Target, the substrate-binding protein of a LysR-family transcriptional regulator from *Ruminococcus gnavus* (possibly one domain of it): MYTANADQIRQRMDEGLSDIGLLLEPSDIEQYEYIRMPVTEKWAAIVPSCVPLAKRNSVTAEELAKVPVIMPSRKKVHAEVANWFGKHYEHLNIAAVSNLSTNSALLVEAGLGYALTTEGALPFLKESRIRMIPLSPELTATSVLAWKRQLPFSSATEHFLEFFRKKVEDQ
Starting design, a 69-residue minibinder: SEVEGRLLISENGELVFRSLSGEDVVFRDISDEEMEIRPIDENHPRSLVIRLTDAESGQTYVAILPIAQ

Folding the sequences together gives this model.
């Protein structure tokens, strides 16, 4: 399974390799072409399945401020989550920062703390040892399919991007 | 069987699939029937599975796009 954070994907684009990547906003995409996804991402907490919080329908900033947390490392994304914590951020026990959601899930499984991630970042999460619990109040973000501006495109590339655009519009 | 990898656009504007083993496939032409884009499942509509089928070989190439944060 291939995983990468938005910084790694953008670095590959800048190095002349042009991944087609699905990136969480905010992200520095001024140098790229993109299609914005119509459906918003939702932030969530990944918790050990054995804790009482795992049985909850949602979790608050106050509740997470009482436990060790694993924060996203990318600066703009970290700031969005910090703003959601509000006054509780100042006193958070930040046990780790992580730039890969799959690594965050492993740290939760190992008992390091509770991770903040988006639902779309862990599509293969098996909820046997860890659970994904929505945030309350809800924190959302948008995402983009992005690629480096490299002209001219082949007909196959143009067909793919147009096909993708149509599929996105039909949602 | 399906080959897993990622999608690239080459410096010449070509649609390229790079397998997990590092092998590249260039799509010179592709039609709507040879492409499938769908959510991973109904509970995760924001993460995508992209399938491209090579018409000549019949081989299917799969890119799974979680949202990178």
């Amino acid at each position: 399974m291939y995983t990468a954070n938005a910084d790694q994907i953008r670095q590959r684009m800048d190095e002349g390799l042009s991944d087609i990547g699905l990136l969480l906003e905010p992200s520095d995409i001024e140098q790229y072409e993109y299609i914005r996804m119509p459906v918003t991402e939702k932030w969530a907490a990944i918790v050990p399945s054995c804790v009482p919080l795992a049985k909850r329908n949602s979790v608050t900033a106050e509740e997470l401020a009482k436990v060790p947390v694993i924060m996203p490392s990318r600066k703009k994304v970290h700031a969005e989550v910090a703003n959601w914590f509000g006054k509780h951020y100042e006193h958070l026990n930040i046990a780790a920062v992580s730039n890969l959601s799959t690594n965050s899930a492993l740290l939760v499984e190992a008992g390091l703390g509770y991770a903040l991630t988006t639902e779309g970042a862990l599509p293969f999460l098996k909820e046997s040892r860890i659970r994904m619990i929505p945030l309350s109040p809800e924190l959302t973000a948008t995402s983009v399919l992005a690629w480096k501006r490299q002209l001219p495109f082949s007909s196959a590339t143009e067909h793919f991007l147009e096909f993708f655009r149509k599929k996105v519009e039909d949602q | 069987s399906e080959v897993e990898g990622r999608l690239l656009i080459s410096e010449n504007g070509e649609l390229v699939f790079r397998s997990l083993s590092g092998e590249d496939v260039v799509f010179r032409d592709i039609s709507d029937e040879e492409m499938e884009i769908r959510p991973i499942d109904e509970n995760h509509p924001r993460s995508l599975v992209i399938r491209l089928t090579d018409a000549e070989s019949g081989q299917t190439y799969v890119a799974i796009l979680p949202i990178a944060q």

LysR-type regulators are bacterial transcription factors that typically respond to small molecules. The site on this one is largely greasy. Target helix residues H159, F160, F163 and F164 form an aromatic patch, with A156 and T157 beside it. Next to them lie the strand residues L22 and L24 and the loop from G120 to F124. Polar features sit around this surface: D19 and R12 on one side, E41 and E119 on another, and S101 and T117 in a pocket.

The starting binder lays strands across the site. Its L7 and I9 pair backbone to backbone with target I20 and S18, and its G13 pairs with S154. L15, M35, I37, I50 and L52 cover the aromatic patch. R6 forms a salt bridge with D19, R46 forms others with E41 and E119, and Q69 reaches the polar pocket.

Structures and outcomes alike are computed, not measured: plausible, but untested by experiment.

## Trial 1: G13H and L20Y

G13H, on the second strand, is combined with L20Y, in a loop. The pair ranks far worse than the starting design, which remains the best design so far. H13 keeps the glycine's backbone hydrogen bonds to S154 and T157 and adds contacts with Q150, P152 and F153. Y20 still touches M1, as L20 did. Yet the binder shifts, and D32 and I37 lose F163. The bulk added at a tight strand position may be what displaces it.

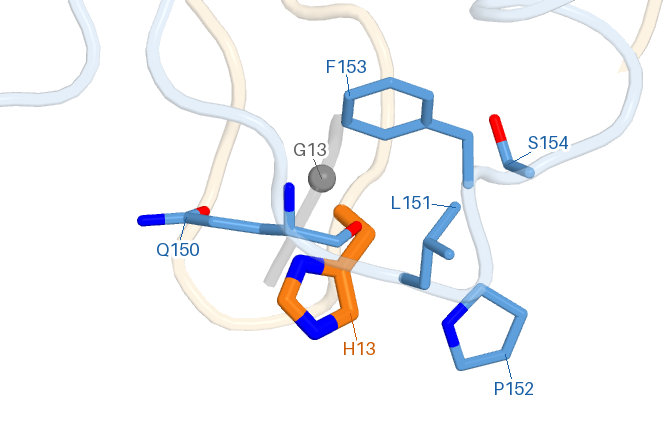
Close-up of G13H near target residues Q150, P152, F153 and S154, with the old side chain in gray, the new one in orange and the target in blue. The close-ups each come from a single predicted structure, whose polar contacts are dashed; the description keeps to bonds found in a majority of the models.

## Trial 2: L8Y

L8Y, on the first strand, is expected to be a weaker binder and is not kept. L8 rests against target S18 and D19; Y8 keeps only D19. Nearby, R6 loses its salt bridge with D19, and L7 loses its backbone pairing with I20. Tyrosine's larger ring probably fits poorly along this edge.

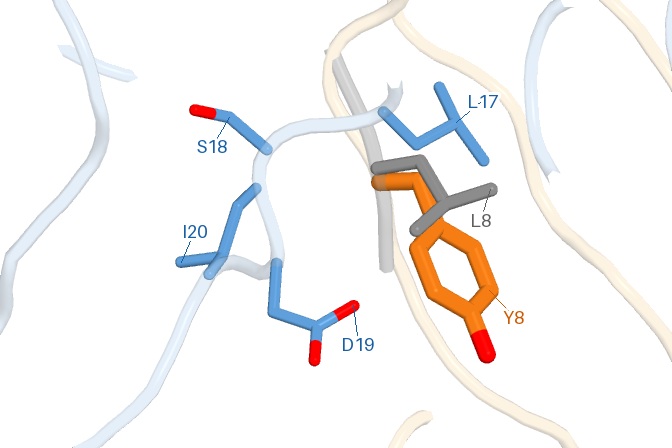
Close-up of L8Y near target residues L17, S18, D19 and I20.

## Trial 3: L8Q, R18W, I37K and I64M

Four substitutions arrive together: L8Q, R18W, I37K and I64M. The combination ranks far worse, and the best design so far is unchanged. Before, L8 touches S18 and D19, I37 lies on F163 and F164, I64 meets F124, and R18 has only marginal contact with L17. The variant's placement is too uncertain for its new contacts to be read. A charged lysine in place of I37, against two phenylalanines, is a plausible contributor, but nothing here isolates it.

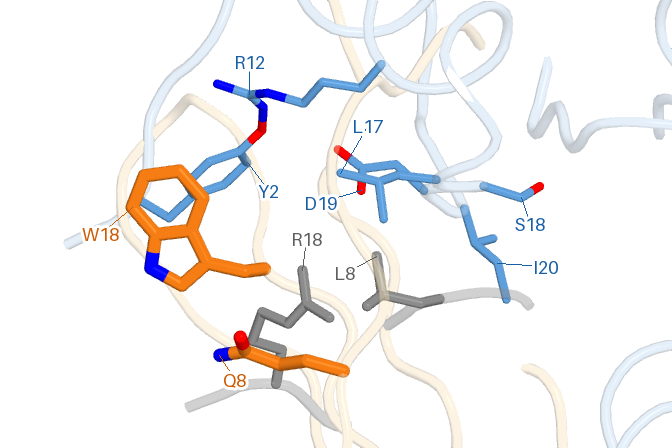
Close-up of L8Q and R18W near target residues Y2, R12, S18 and D19, with the variant laid onto the earlier design's pose.

## Trial 4: I30V

I30V, a loop substitution, ranks about level with the best design so far and is not carried forward. V30 keeps both of I30's interactions, the contact with target A156 and the backbone hydrogen bond to H159. The two side chains differ by a single carbon and are equally nonpolar, which likely explains the small effect.

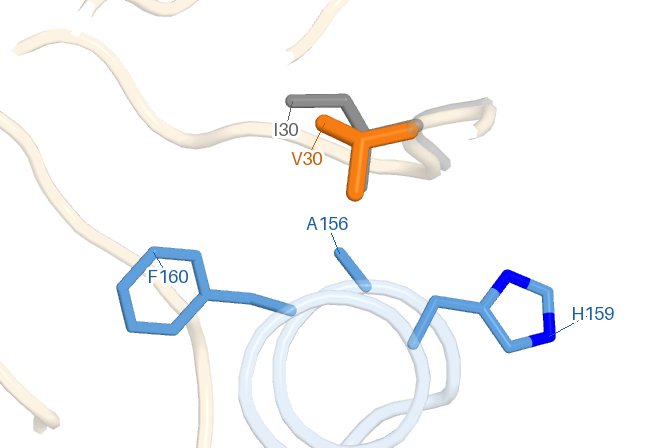
Close-up of I30V near target residues A156, H159 and F160.

## Trial 5: I37M

With I37M, on the fourth strand, there is essentially no change in rank, and the substitution is not kept. The contacts do change: I37 lies on target F163 and F164, whereas the binder's M37 meets the target's own M37 in a shifted pose. Around it, E33 gains a hydrogen bond to H159 while M35 loses F160. These gains and losses may roughly cancel.

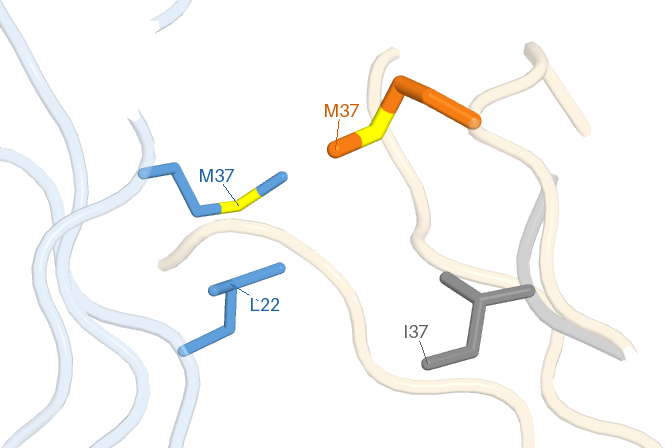
Close-up of I37M near target residues L22 and M37, with the old binder laid onto the new pose.

## Trial 6: I9L and E14D

I9L and E14D, on neighboring strands, together rank about the same as the best design so far, which stays in place. L9 retains the backbone pairing with target S18 and the contacts with I20, W147 and T157, exchanging F153 for Q150. Position 14 has only marginal contact with S154 and T157 either way. Leucine and isoleucine are similar in size and greasiness, so a small effect is unsurprising.

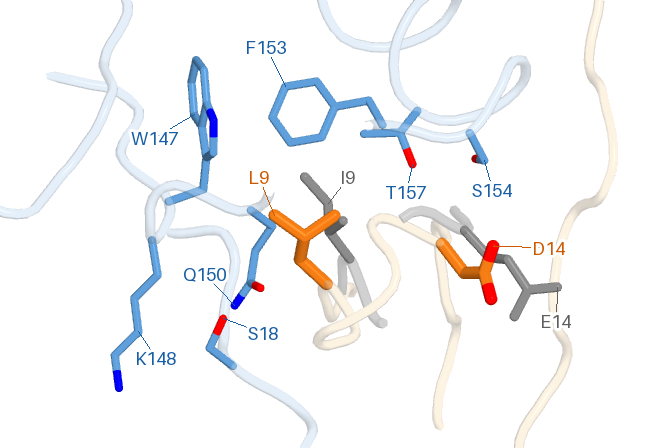
Close-up of I9L and E14D near target residues S18, W147, Q150, F153 and T157.

## Trial 7: R6Q, S10N, E14Q and L15Y

R6Q, S10N, E14Q and L15Y are made together, and the result is expected to be a far weaker binder. It is set aside. R6's salt bridge with target D19 gives way to hydrogen bonds from Q6 to R12 and D19. Y15 keeps T157 and F160 but trades A156 for I20. Positions 10 and 14 are marginal before and after. The pose shifts, and L7 loses its backbone pairing with I20. Losing the positive charge opposite D19 may contribute, though the four effects cannot be separated.

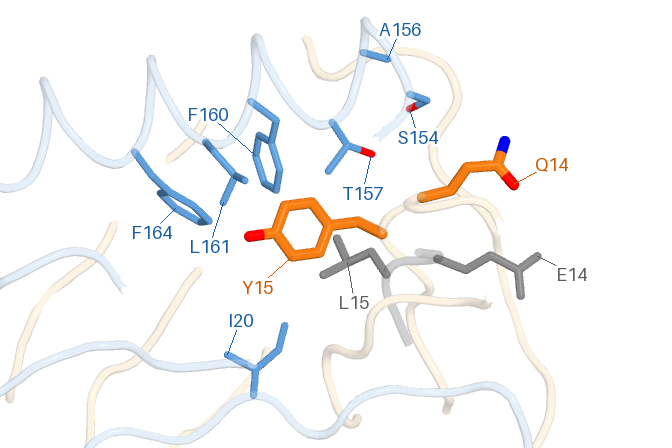
Close-up of L15Y and E14Q near target residues I20, A156, T157 and F160.

## Trial 8: I37F and I40V

I37F, on the fourth strand, and I40V, in the loop after it, together rank better, and this variant becomes the best design so far. F37 moves from target F163 and F164 to M37. V40 keeps P123 but gives up F124. Elsewhere, E33 gains F163, M35 gains F164 and P45 gains A121, while I30 loses its contacts with A156 and H159. A broad aromatic ring suits a greasy surface, but the trial does not show which substitution matters.

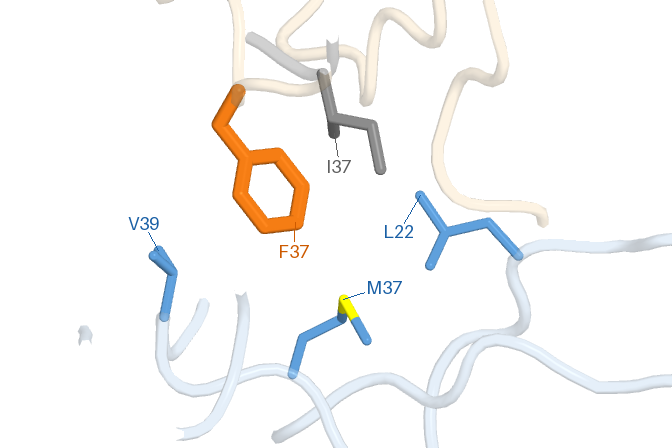
Close-up of I37F near target residues L22, M37 and V39, with the old binder laid onto the new pose.

## Trial 9: L8F, S10K, L15F and E33D

L8F, S10K, L15F and E33D come as a set, which ranks far worse and is dropped. In the best design so far, L8 touches target L17, S18 and D19, L15 holds T157 and F160, E33 lies against F163, and S10 is peripheral. The new pose is too uncertain to show what replaces these contacts. Two bulky rings on adjacent strands may crowd the interface, but that remains a guess.

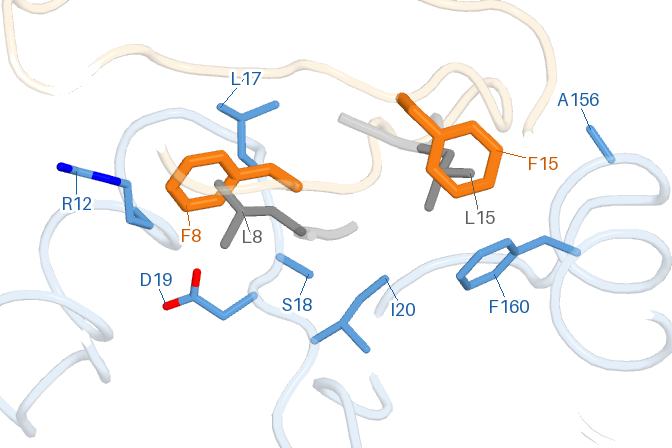
Close-up of L8F and L15F near target residues L17, S18, D19, A156 and F160.

## Trial 10: M35V

M35V, on the fourth strand, is expected to be a stronger binder and becomes the best design so far. V35 keeps M35's contacts with target F163 and F164 but gives up K167. Meanwhile, the binder's F37 gains P38, F164 and K167. The shorter valine may leave room for that ring to settle, which would outweigh the contacts lost around E11, P45 and R46.

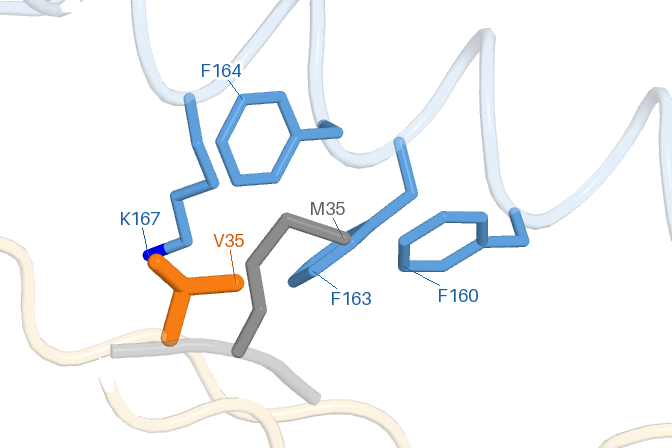
Close-up of M35V near target residues F160, F163, F164 and K167.

## Trial 11: L52P

L52P, on the fifth strand, ranks far worse and is not kept. L52 rests against target F160; P52 has no lasting contact with the target. E33 also loses H159 and F163. Proline lacks the backbone NH that strands use for pairing, so it probably disturbs the binder's own fold.

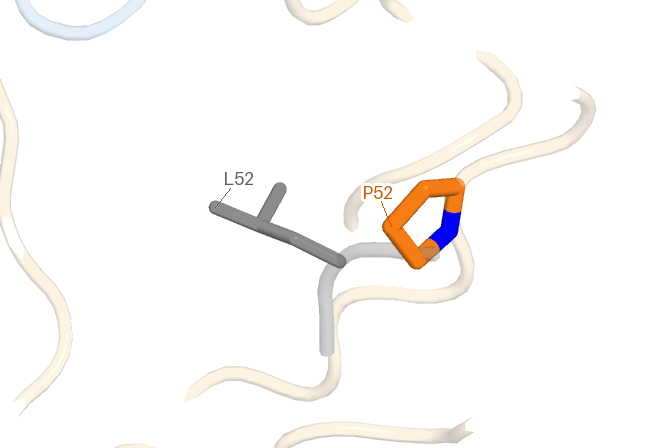
Close-up of L52P, with the old binder laid onto the new pose and no target residue close enough to be drawn.

## Trial 12: L15V

L15V, on the second strand, is expected to be a far weaker binder, so L15 stays. V15 keeps the backbone hydrogen bond to target T157 and the contact with that residue, but no longer touches F160. Nearby, I9 also loses T157. Valine is shorter than leucine, and probably too short to reach the aromatic patch from here.

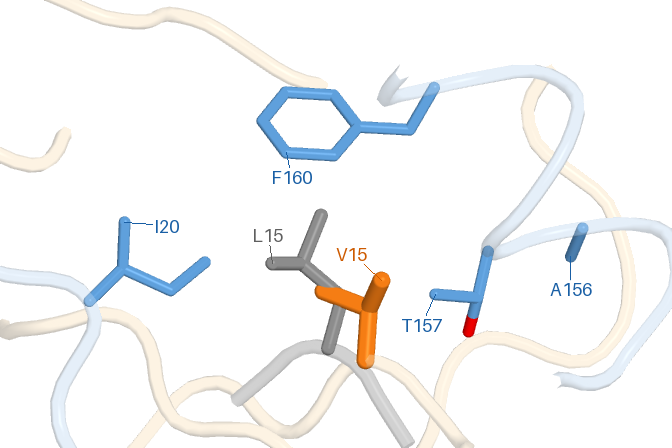
Close-up of L15V near target residues I20, A156, T157 and F160.

## Trial 13: I9Q, L20M, E33S and P45V

This trial combines I9Q, L20M, E33S and P45V. It ranks worse, and the best design so far is retained. Q9 keeps its backbone pairing with target S18 and its contact with W147, and its side chain hydrogen-bonds to the backbone of K148, but I20, F153 and T157 are lost. S33 keeps F163 and loses H159. V45 swaps F124 for A121, L122 and P123, while M20 loses a marginal contact with M1. A polar glutamine in I9's greasy surroundings is a likely cost, though not an isolated one.

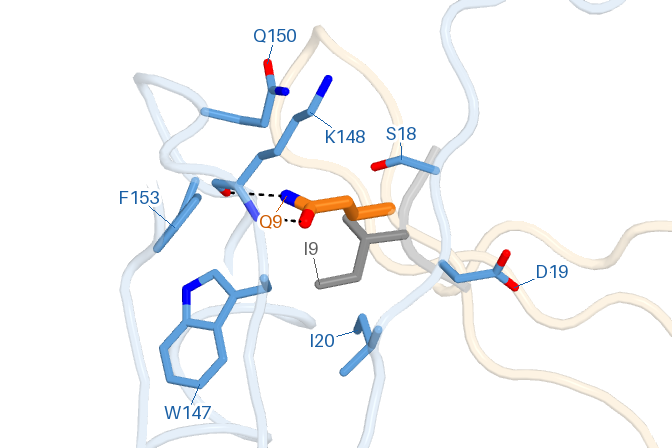
Close-up of I9Q near target residues S18, I20, W147, K148 and F153.

## Trial 14: L7Q, L65K, A68S and Q69W

L7Q, L65K, A68S and Q69W are tried together; the variant ranks far worse and is discarded. Q7 loses the backbone pairing with target I20 and the contact with F160. K65 leaves L22. S68 gives up its backbone pairing with L22 and L24 for interactions near E41, T118 and A121. Q69 had hydrogen bonds to S101, T117 and T118; W69 has only marginal contacts. Tryptophan, with its single polar NH, is a poor stand-in for glutamine in a polar pocket, but all four changes are confounded.

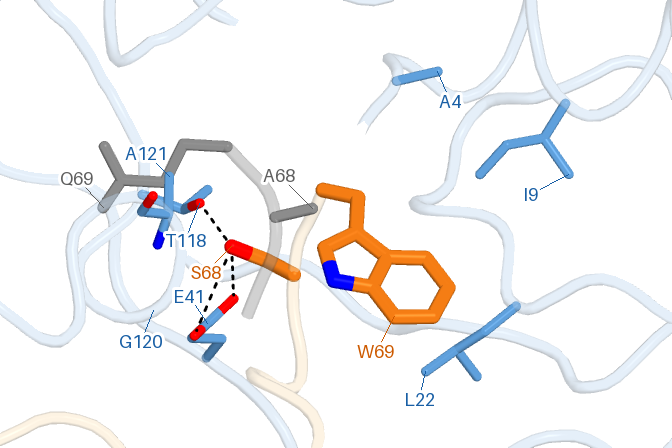
Close-up of Q69W and A68S near target residues A4, L22, E41, T118 and A121, with the old binder laid onto the new pose.

## Trial 15: E34K and F37R

E34K and F37R, both on the fourth strand, give a variant that is expected to be a far weaker binder. It goes no further. F37 spreads over target M37, P38, F164, K167, V168 and Q171; R37 has only a salt bridge with E41. Position 34 stays marginal to F163 in both versions. One new ionic pair probably cannot repay the loss of so much nonpolar contact.

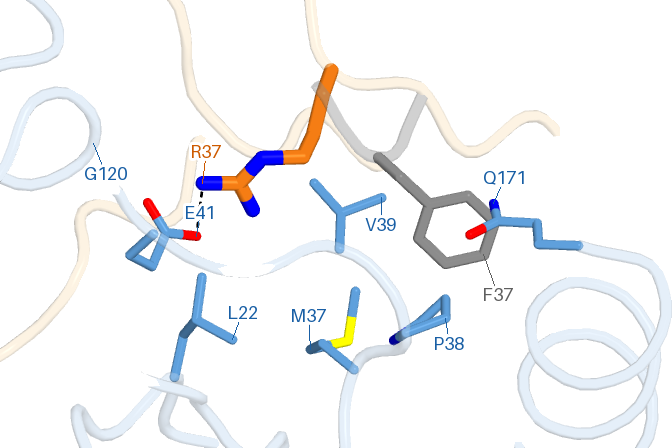
Close-up of F37R near target residues M37, P38, E41 and Q171.

## Trial 16: L20F, E34N, R38E and I50R

With L20F, E34N, R38E and I50R in place, the variant ranks far worse, leaving the best design so far as it was. R38 forms salt bridges with target E41 and E119; E38 makes no lasting contact. R50 keeps F164 but loses F160. Positions 20 and 34 lose only marginal contacts. Placing a negative charge near two target glutamates is a likely penalty, alongside the shift in pose.

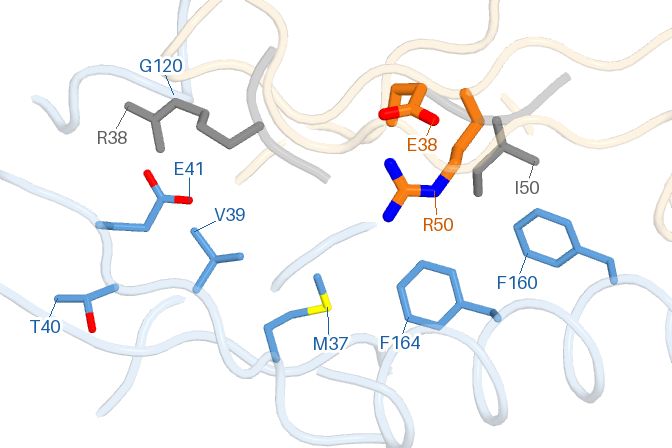
Close-up of I50R and R38E near target residues V39, E41, F160 and F164.

## Trial 17: R28V, E33M, P39E and P66I

R28V, E33M, P39E and P66I together rank better, and all four are carried into the new best design so far. M33 gives up E33's hydrogen bond to target H159 but keeps contact with H159 and F163 and adds F160. I66 stays on M1, exchanging A121 and P123 for T3. V28 is as marginal as R28 was, and E39 only grazes V39. A nonpolar methionine suits the aromatic patch better than a charged glutamate, which may explain part of the gain.

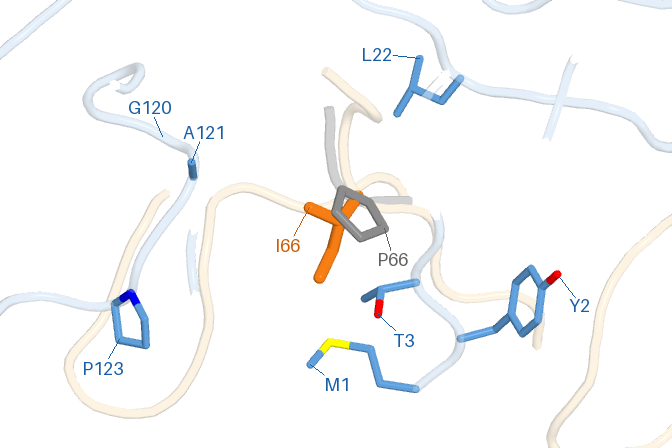
Close-up of P66I near target residues M1, T3, A121 and P123.

## Trial 18: F27H, E34Q, V40I and D41F

F27H, E34Q, V40I and D41F form the last set. It ranks far worse, and its changes are not kept. V40's contacts with target G120, P123 and F124 vanish, as does D41's backbone pairing with F124. Positions 27 and 34 lose marginal contacts. F37 also lets go of K167 and V168. The contacts show a loop coming away from the target, but not which substitution releases it.

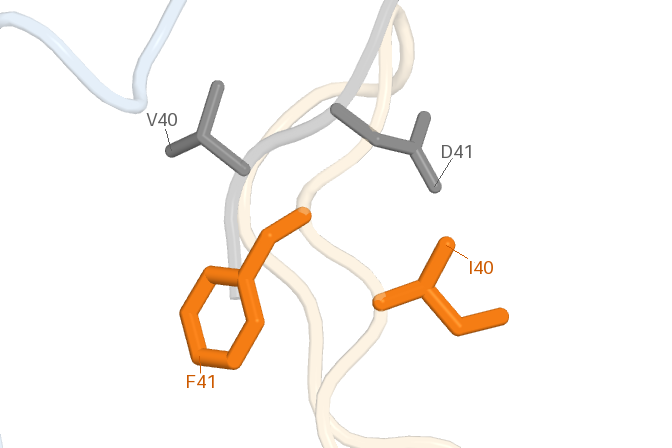
Close-up of V40I and D41F, with the old binder laid onto the new pose and no target residue close enough to be drawn.

## The final design

The overall best is the design from trial 17, which is expected to be a far stronger binder than the starting design. It carries R28V, E33M, M35V, I37F, P39E, I40V and P66I.

Final design: SEVEGRLLISENGELVFRSLSGEDVVFVDISDMEVEFREVDENHPRSLVIRLTDAESGQTYVAILIIAQ

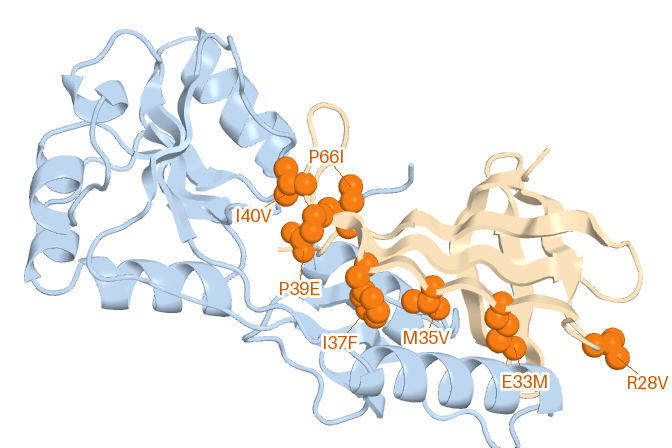
The whole final complex, with the target in pale blue, the binder in pale orange and the side chains that differ from the start as orange spheres.

## What this target wants from a binder

The predictions favor a nonpolar face over the target's aromatic helix. Position 15 wants leucine: valine alone costs a great deal, and tyrosine and phenylalanine appear only in losing sets. At 35, valine beats methionine on its own. At 37, phenylalanine arrives in a winning pair, methionine is neutral, and lysine and arginine appear only in sets that fare far worse. Methionine at 33 belongs to a winning set, so its own share is unknown. L52 should not become proline.

The first strand needs to lie close to the target. Leucine at 8 is preferred to tyrosine, while position 9 seems to tolerate leucine but perhaps not glutamine. Glycine at 13 looks worth keeping, though its replacement was tested only alongside another change.

Around this greasy center, charge and polarity should match the target: arginine at 6 facing D19, arginines at 38 and 46 near the glutamates, and glutamine at 69 in the polar pocket. The evidence for 6, 38 and 69 comes from combined changes, and R46 was never varied. What to avoid, on these predictions, is charge against the phenylalanines, bulk along the paired strands, and disruption of the loop at 40 and 41.